The target was a flavin reductase from Actinomycetota, possibly a single domain of it: MIEHGPVLPVWLCAGCAAPWPCATRRHELLQEYVASPIALALYMGSYYVSASQDMSWAPAGTLHRRFLGWLR

The starting binder was an antibody Fv: VH: QVQLVQSGAEVKKPGASVKVSCKASGYISIYTLFNWMRQAPGQGLEWMGWILRYNLKTTYADKFQGRVTFTLDTSISTAYMELSRLRSDDTAVYYCARLDLASPTGAFDYWGQGTLVTVSS VL: DVVMTQSPLSLPVTLGQPASISCRSSQSFLEEYGFDFLHWYLQKPGQSPQLLIYLVSKRASGVPDRFSGSGSGTDFTLKISRVEAEDVGVYYCMQEPDSLLTFGQGTKLEIK

Modelled complex:
């Protein structure tokens, strides 16, 4: 069980209630994927697609920055 | 369908502690935050912090750090707020409110009726 | 520290006329969070606060469509197209940055 996982449909963090991915989760993922940044981008890309379906009312460019913009 | 019922009004002297309860009825998910706010007479709302049902983790607003403790008894769906070393400027109505992380609102959709705590010498 | 500033703080309105309340945040979280977690609450006289508008513009259950919310980033607005007697109370905006919640000072709406 991932303590800092998303709670649908608004995608808030189960562990800290911040918008997911929260700062803690971003840090965990960067450490876990330090040797494979492309794998992290694919991992986050799948969540971006799911989040876009749940939050279809949110601007797509904004969701893209939220889910993928911190990977650089 | 969710109702939050708080304990009754309290009168305390400076230096004492107070413990306010907030009992939830209806379905309460494991992703529920029990939030505490207060409102001094004639003043606005002030957020004090929350306790998360899922892992019992607490977050306290800086102003109350060190004086407030939140607990939750999951067996009776009752949250508690204890405020210590009371001062006269702690006189306020104290509210609990629910934020369910699984709710589509992301907001305080249910509030308790409030508990007046009066601190006087 | 995030500060939410409401204006006006006192809003006397004639029945049937429109009303508008501004809420300004000292910083924007739109870029980091992808959306504004900005909500409005109404506290009617003698009552607990209740949710009015969530996620900037969505009306809570049972809220009439004369209430609308708008804005983004740091500037948000609540509008009432036609004020009714039951709309009297104090309106609060609230934003949820980084799991620390902040209320505006409140806007007291009264019928003049």
């Amino acid at each position: 069980m991932i303590e800092h996982g998303p709670v649908l449909p608004v995608w808030l963090c189960a562990g800290c209630a911040a918008p997911w991915p929260c700062a803690t989760r971003r840090h965990e993922l960067l450490q876990e994927y330090v040797a494979s940044p492309i794998a992290l981008a694919l991992y986050m890309g799948s969540y971006y697609v799911s989040a876009s379906q749940d939050m279809s009312w949110a601007p797509a460019g904004t969701l893209h920055r939220r889910f993928l913009g911190w990977l650089r | 369908q969710v109702q939050l019922v708080q304990s009754g009004a309290e009168v305390k002297k400076p230096g004492a502690s107070v413990k306010v309860s907030c009992k939830a009825s209806g379905y309460i998910s494991i992703y529920t935050l029990f939030n505490w706010m207060r409102q001094a007479p004639g003043q606005g709302l002030e957020w004090m912090g929350w306790i998360l049902r899922y892992n019992l983790k607490t977050t306290y607003a800086d102003k109350f750090q060190g004086r407030v403790t939140f607990t939750l008894d999951t067996s009776i769906s009752t949250a508690y707020m204890e405020l210590s070393r009371l001062r006269s400027d702690d006189t306020a109505v104290y509210y609990c409110a629910r934020l369910d992380l699984a709710s589509p609102t992301g907001a305080f959709d249910y509030w308790g009726q409030g508990t007046l705590v009066t601190v006087s010498s | 520290d995030v500060v939410m500033t409401q204006s006006p703080l006192s809003l006397p309105v004639t029945l049937g006329q429109p009303a508008s309340i501004s809420c300004r945040s000292s910083q924007s979280f739109l870029e980091e969070y992808g959306f504004d977690f900005l909500h409005w609450y109404l506290q009617k006289p003698g009552q607990s606060p209740q949710l009015l508008i969530y996620l900037v513009s969505k009306r809570a259950s049972g809220v009439p469509d004369r209430f609308s919310g708008s804005g983004s980033g740091t500037d948000f607005t609540l509008k009432i197209s036609r004020v009714e007697a039951e709309d009297v109370g104090v309106y609060y905006c609230m934003q949820e940055p980084d799991s620390l919640l902040t209320f505006g000072q409140g806007t007291k709406l009264e019928i003049k």

The site consisted mostly of loops. One largely nonpolar stretch ran from Val7 to Pro19, with Glu3 nearby, and another presented Met55, Trp57 and Pro59. A helix added Thr62, Arg65 and Arg66. Antibody residues are marked VH or VL and numbered sequentially along each chain; unmarked residues belong to the target.

In the starting design, which served as the first lead, VH Tyr31, VH Trp50 and VH Leu101 lay against the first stretch, while VL reached from Val10 and Pro19 to Trp57 and the helix. All structures and binding changes were computed, and none was checked by experiment.

VH Trp50 to Met with VH Leu52 to Glu, both in CDR-H2: a large predicted impairment. In the current lead, VH Trp50 rested on Cys16, and VH Leu52 grazed Ala14 and Gly15. The mutant could not be placed reliably. Losing an aromatic surface or putting a charge beside an uncharged loop could each have been costly, but the two effects were not separated.

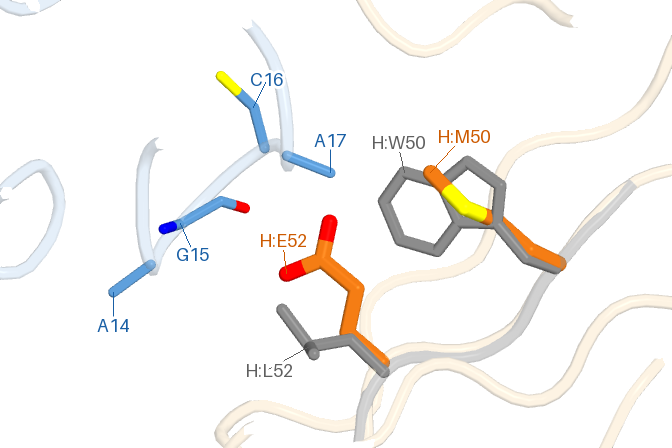
VH Trp50 to Met and VH Leu52 to Glu, overlaid on the earlier pose near Ala14 to Ala17, with old side chains gray, new ones orange and target residues blue. The close-ups each come from a single predicted structure, whose polar contacts are dashed; the text follows the consensus of the predictions, so the two can differ.

Predicted engagement by the mutant carrying VH Leu101 to Ile and VL Tyr33 to His stayed about the same. VH Ile101 covered Val7, Leu12 and Ala17 as leucine had. VL His33 preserved the contact with Pro19 and the backbone hydrogen bond to Arg66. Both mutations retained the character of the side chain, one aliphatic and one aromatic, which probably explained the tolerance. Neither was carried forward.

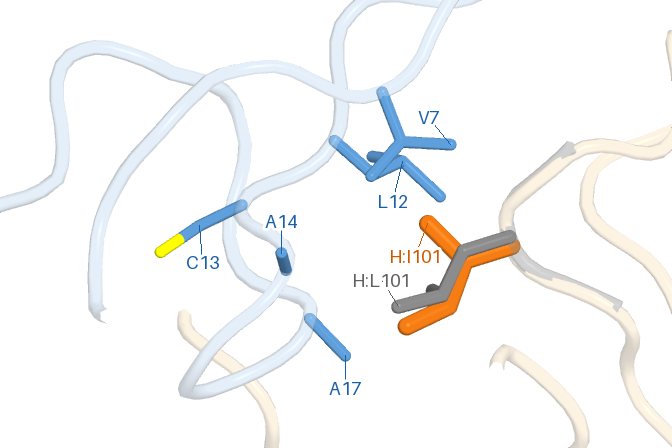
VH Leu101 to Ile beside Val7, Leu12 and Ala17.

My read on VL Phe35 to Gly was a large gain in predicted affinity. The phenylalanine in CDR-L1 had leaned on Trp57, whereas glycine only brushed Trp57, Ala58 and Pro59. Elsewhere, VL Leu30 reached Pro59, VL Tyr33 reached Leu12, and VH Asn55 bonded to the Gly15 backbone, although VH Trp50 left Cys16 and VL Phe37 left Pro19. Removing the ring may have relieved crowding or let the loop settle differently. This mutant became the current lead.

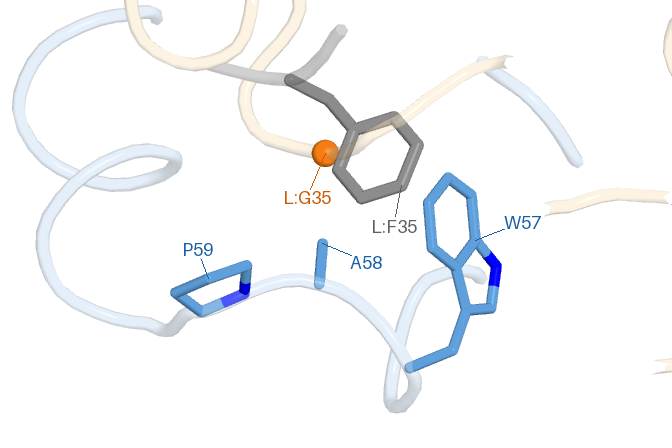
VL Phe35 to Gly beside Trp57, Ala58 and Pro59.

VH Thr105 to Val: a large predicted impairment. This CDR-H3 threonine had no lasting contact with the target, and the mutant gave no trustworthy pose, so contacts did not explain the result. Valine replaces a hydroxyl with a methyl, and perhaps that hydroxyl supported the loop's shape. Threonine stayed.

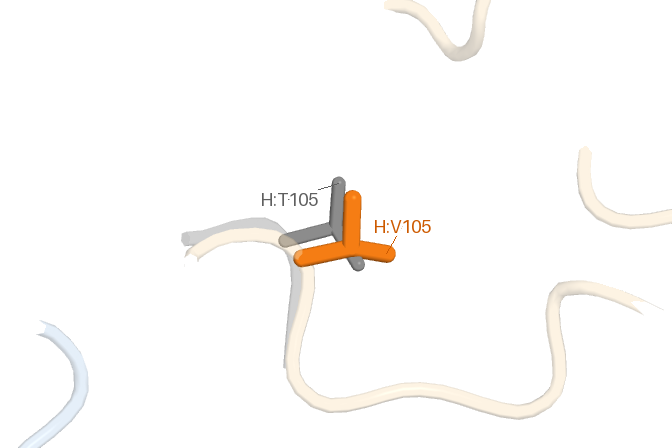
VH Thr105 to Val, with no target residue near enough to draw.

Modelled engagement by the VH Leu52 to Asn mutant intensified. Leucine had simply rested against Gly15, while asparagine formed hydrogen bonds to the backbone of Ala14 and Gly15. Such small residues leave their main chain accessible, which probably suited a short amide. VH Tyr54 also gained contact with Met1, and VH Lys57 formed a salt bridge with Glu3. The mutation joined VL Gly35 in the current lead.

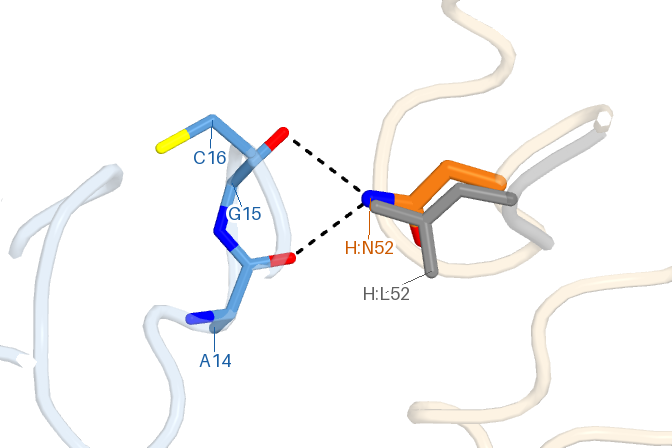
VH Leu52 to Asn beside Ala14, Gly15 and Cys16.

For VL Phe37 to Trp, my read was a loss in predicted affinity. Phenylalanine had touched Val10, Leu12, Met55 and Trp57, bridging both target loops. Tryptophan held only Val10 and Trp57, suggesting that the larger ring fitted this hydrophobic junction less well. The current lead stood.

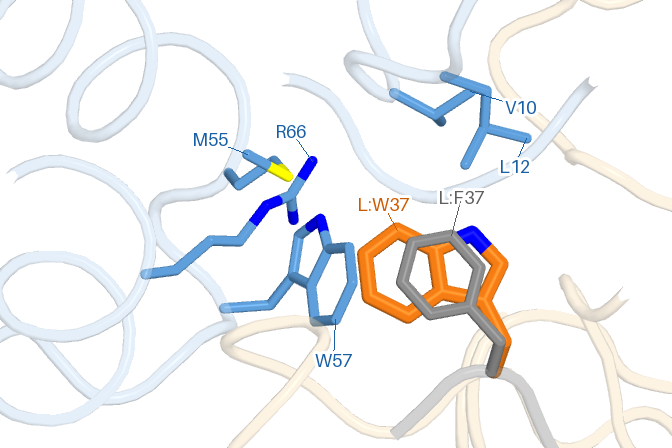
VL Phe37 to Trp among Val10, Leu12, Met55 and Trp57.

VL Gly34 to Ala: a predicted impairment. Glycine's backbone had bonded to Thr62, while alanine made no stable contact. The surrounding loop changed partners too. VL Glu31 traded Arg65 for Arg26, VL Glu32 took up Arg65, VL Tyr33 bonded to Arg26 instead of Arg66, and VL Leu30 lost Pro59. Glycine permits backbone angles that alanine disfavors, and CDR-L1 may have depended on them. Glycine was retained.

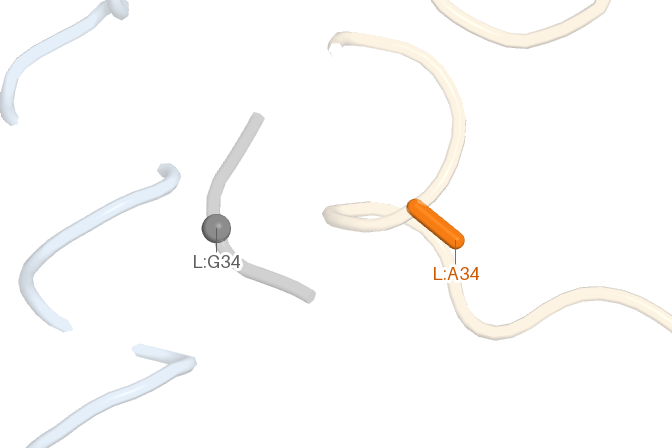
VL Gly34 to Ala, with the earlier binder overlaid on the new pose and no target residue near enough to draw.

Computed engagement by the VH Asn52 to Val mutant waned sharply. The hydrogen bonds to Ala14 and Gly15 gave way to a glancing contact with Ala14. Valine is close to asparagine in size but has no polar side-chain atoms, so the missing bonds were a likely cause. The mutant was set aside.

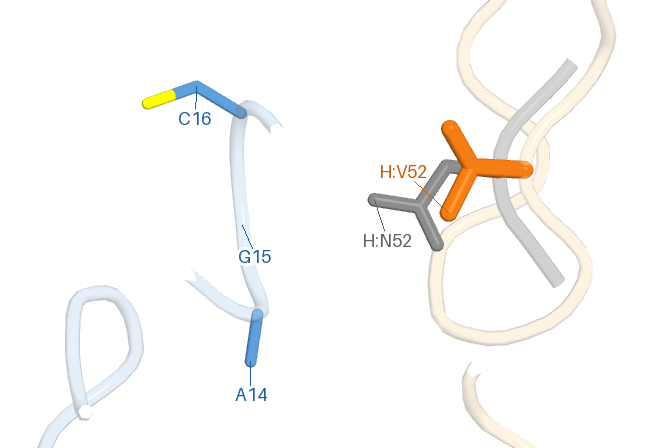
VH Asn52 to Val beside Ala14, Gly15 and Cys16.

I read VH Tyr31 to Gly with VL Tyr33 to Lys as a large loss in expected affinity. VH Tyr31 had covered Val7 and Ala14, and VL Tyr33 had lain on Pro19 with its backbone bonded to Arg66. No dependable pose emerged. Removing an aromatic contact from each chain plausibly did the damage, though neither mutation could be blamed alone. Both tyrosines stayed.

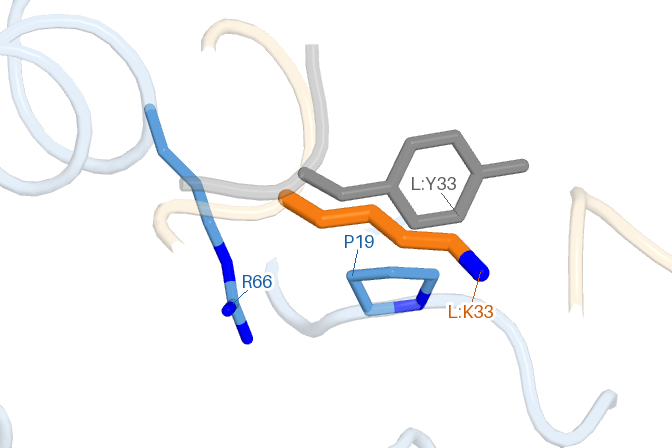
VL Tyr33 to Lys, overlaid on the earlier pose near Pro19 and Arg66.

VL Tyr33 to Glu: a predicted impairment. Glutamate kept neither the Pro19 contact nor the backbone bond to Arg66, and it formed no steady salt bridge with that arginine. VL Leu30, VH Trp50 and VH Tyr54 also lost contacts. Together with the earlier histidine, this suggested that a ring against proline mattered more here than complementary charge. The mutation was dropped.

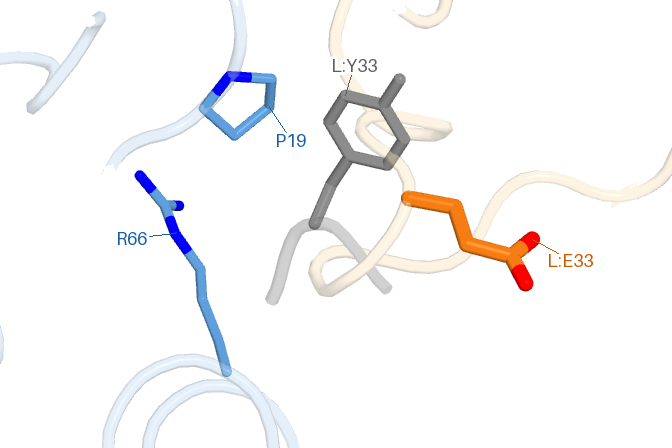
VL Tyr33 to Glu beside Pro19 and Arg66.

With VH Gly106 to Ala and VL Leu101 to Tyr, predicted engagement intensified. The new alanine methyl reached Val10, where glycine had made no lasting contact. VL position 101 had no steady target partner before or after. Meanwhile VH Pro104 met Pro9, and VL Ser99 touched Ala17 and bonded to its backbone, while VH Trp50 lost Ala17 and VH Lys57 lost Glu3. Added nonpolar packing was a plausible benefit, but the tyrosine might have helped indirectly by positioning CDR-L3. Both mutations entered the current lead.

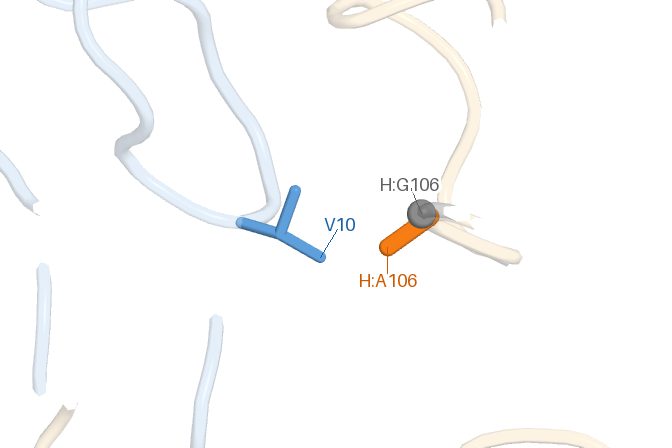
VH Gly106 to Ala beside Val10.

My read on VH Ala102 to Gly was no real difference in predicted affinity. Either residue merely skimmed Val7, Leu8 and Pro9, so this methyl apparently contributed little. The current lead kept alanine.

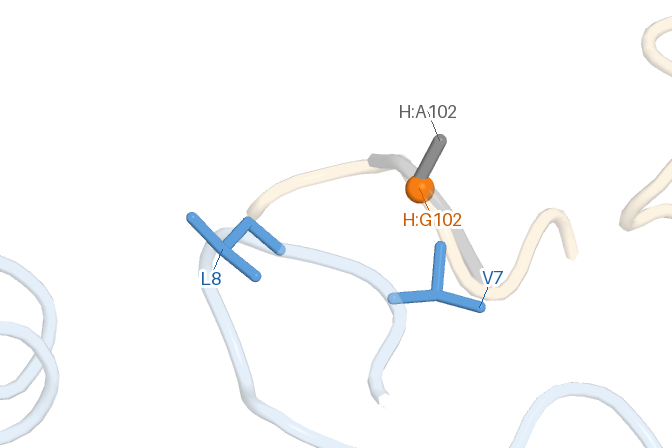
VH Ala102 to Gly beside Val7 and Leu8.

VH Asn52 to Trp with VL Phe37 to Met: a large predicted impairment. The pair removed both the amide that bonded to Ala14 and Gly15 and the ring that bridged the target loops. Without a reliable pose, the new contacts were unknown, and so was each mutation's share of the loss. Neither was kept.

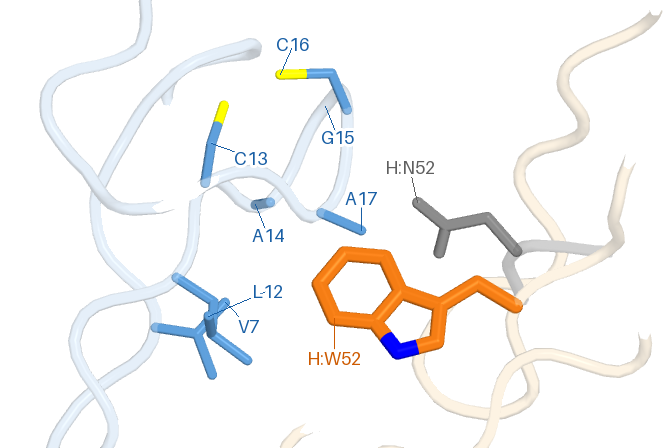
VH Asn52 to Trp near Val7 and the stretch from Leu12 to Ala17.

Modelled engagement by the mutant with VH Asn55 to Lys and VL Ser99 to Phe waned. VH Asn55 had bonded to Glu3 and the Gly15 backbone, but lysine found no stable partner despite its charge. VL Ser99 had bonded to the backbone of Cys16, Ala17 and Ala18, whereas phenylalanine only lay against the two alanines. VH Asn52 also lost its bond to Ala14. The new packing apparently failed to repay the lost hydrogen bonds, and the pair was set aside.

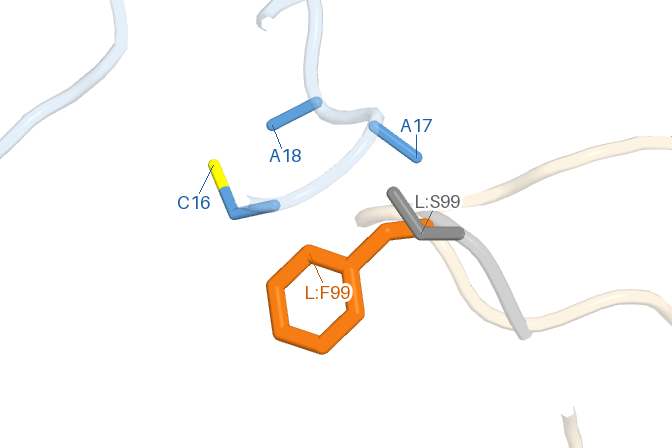
VL Ser99 to Phe beside Cys16, Ala17 and Ala18.

I read VH Asn52 to Phe as a loss in computed affinity. The ring rested on Ala14 but could not replace the backbone hydrogen bonds. VH Tyr54 and VH Asn55 both lost Glu3, and VH Trp50 moved from Cys16 to Ala17. As with leucine and valine, nonpolar contact seemed a poor substitute for the amide. Asparagine stayed.

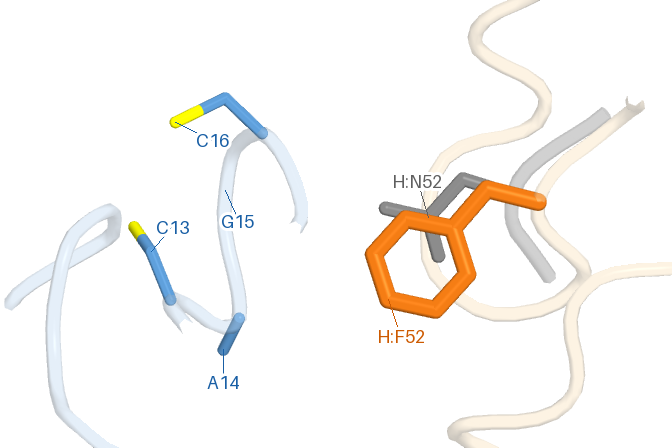
VH Asn52 to Phe beside Cys13, Ala14, Gly15 and Cys16.

The best design overall carried VH Leu52 to Asn, VH Gly106 to Ala, VL Phe35 to Gly and VL Leu101 to Tyr. It had a confidently modelled interface and was predicted to bind far better than the start. Its sequence was: VH: QVQLVQSGAEVKKPGASVKVSCKASGYISIYTLFNWMRQAPGQGLEWMGWINRYNLKTTYADKFQGRVTFTLDTSISTAYMELSRLRSDDTAVYYCARLDLASPTAAFDYWGQGTLVTVSS VL: DVVMTQSPLSLPVTLGQPASISCRSSQSFLEEYGGDFLHWYLQKPGQSPQLLIYLVSKRASGVPDRFSGSGSGTDFTLKISRVEAEDVGVYYCMQEPDSLYTFGQGTKLEIK

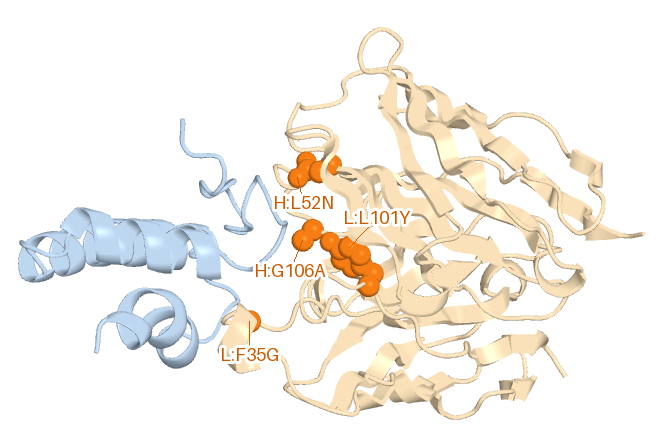
The whole final complex, with the target pale blue, the binder pale orange and side chains that differ from the start as orange spheres.

Along the target backbone from Ala14 to Ala18, the predictions favored short hydrogen-bonding side chains. The clearest case was VH Asn52, with VH Asn55 and VL Ser99 supported only as a pair. On the nonpolar surfaces they favored a close hydrophobic fit: VL Phe37 between the loops, leucine or isoleucine at VH 101, and probably rings at VH 31 and VL 33. VH Ala106, against Val10, was favored in combination with VL Tyr101. Near Trp57 and the helix, glycine was preferred at both VL 34 and VL 35.

The predictions argued against nonpolar residues at VH 52, extra bulk at VL 34, VL 35 or VL 37, and glutamate in place of the ring at VL 33. They also favored keeping VH Thr105, whose replacement by valine was costly even though it had no steady contact with the target.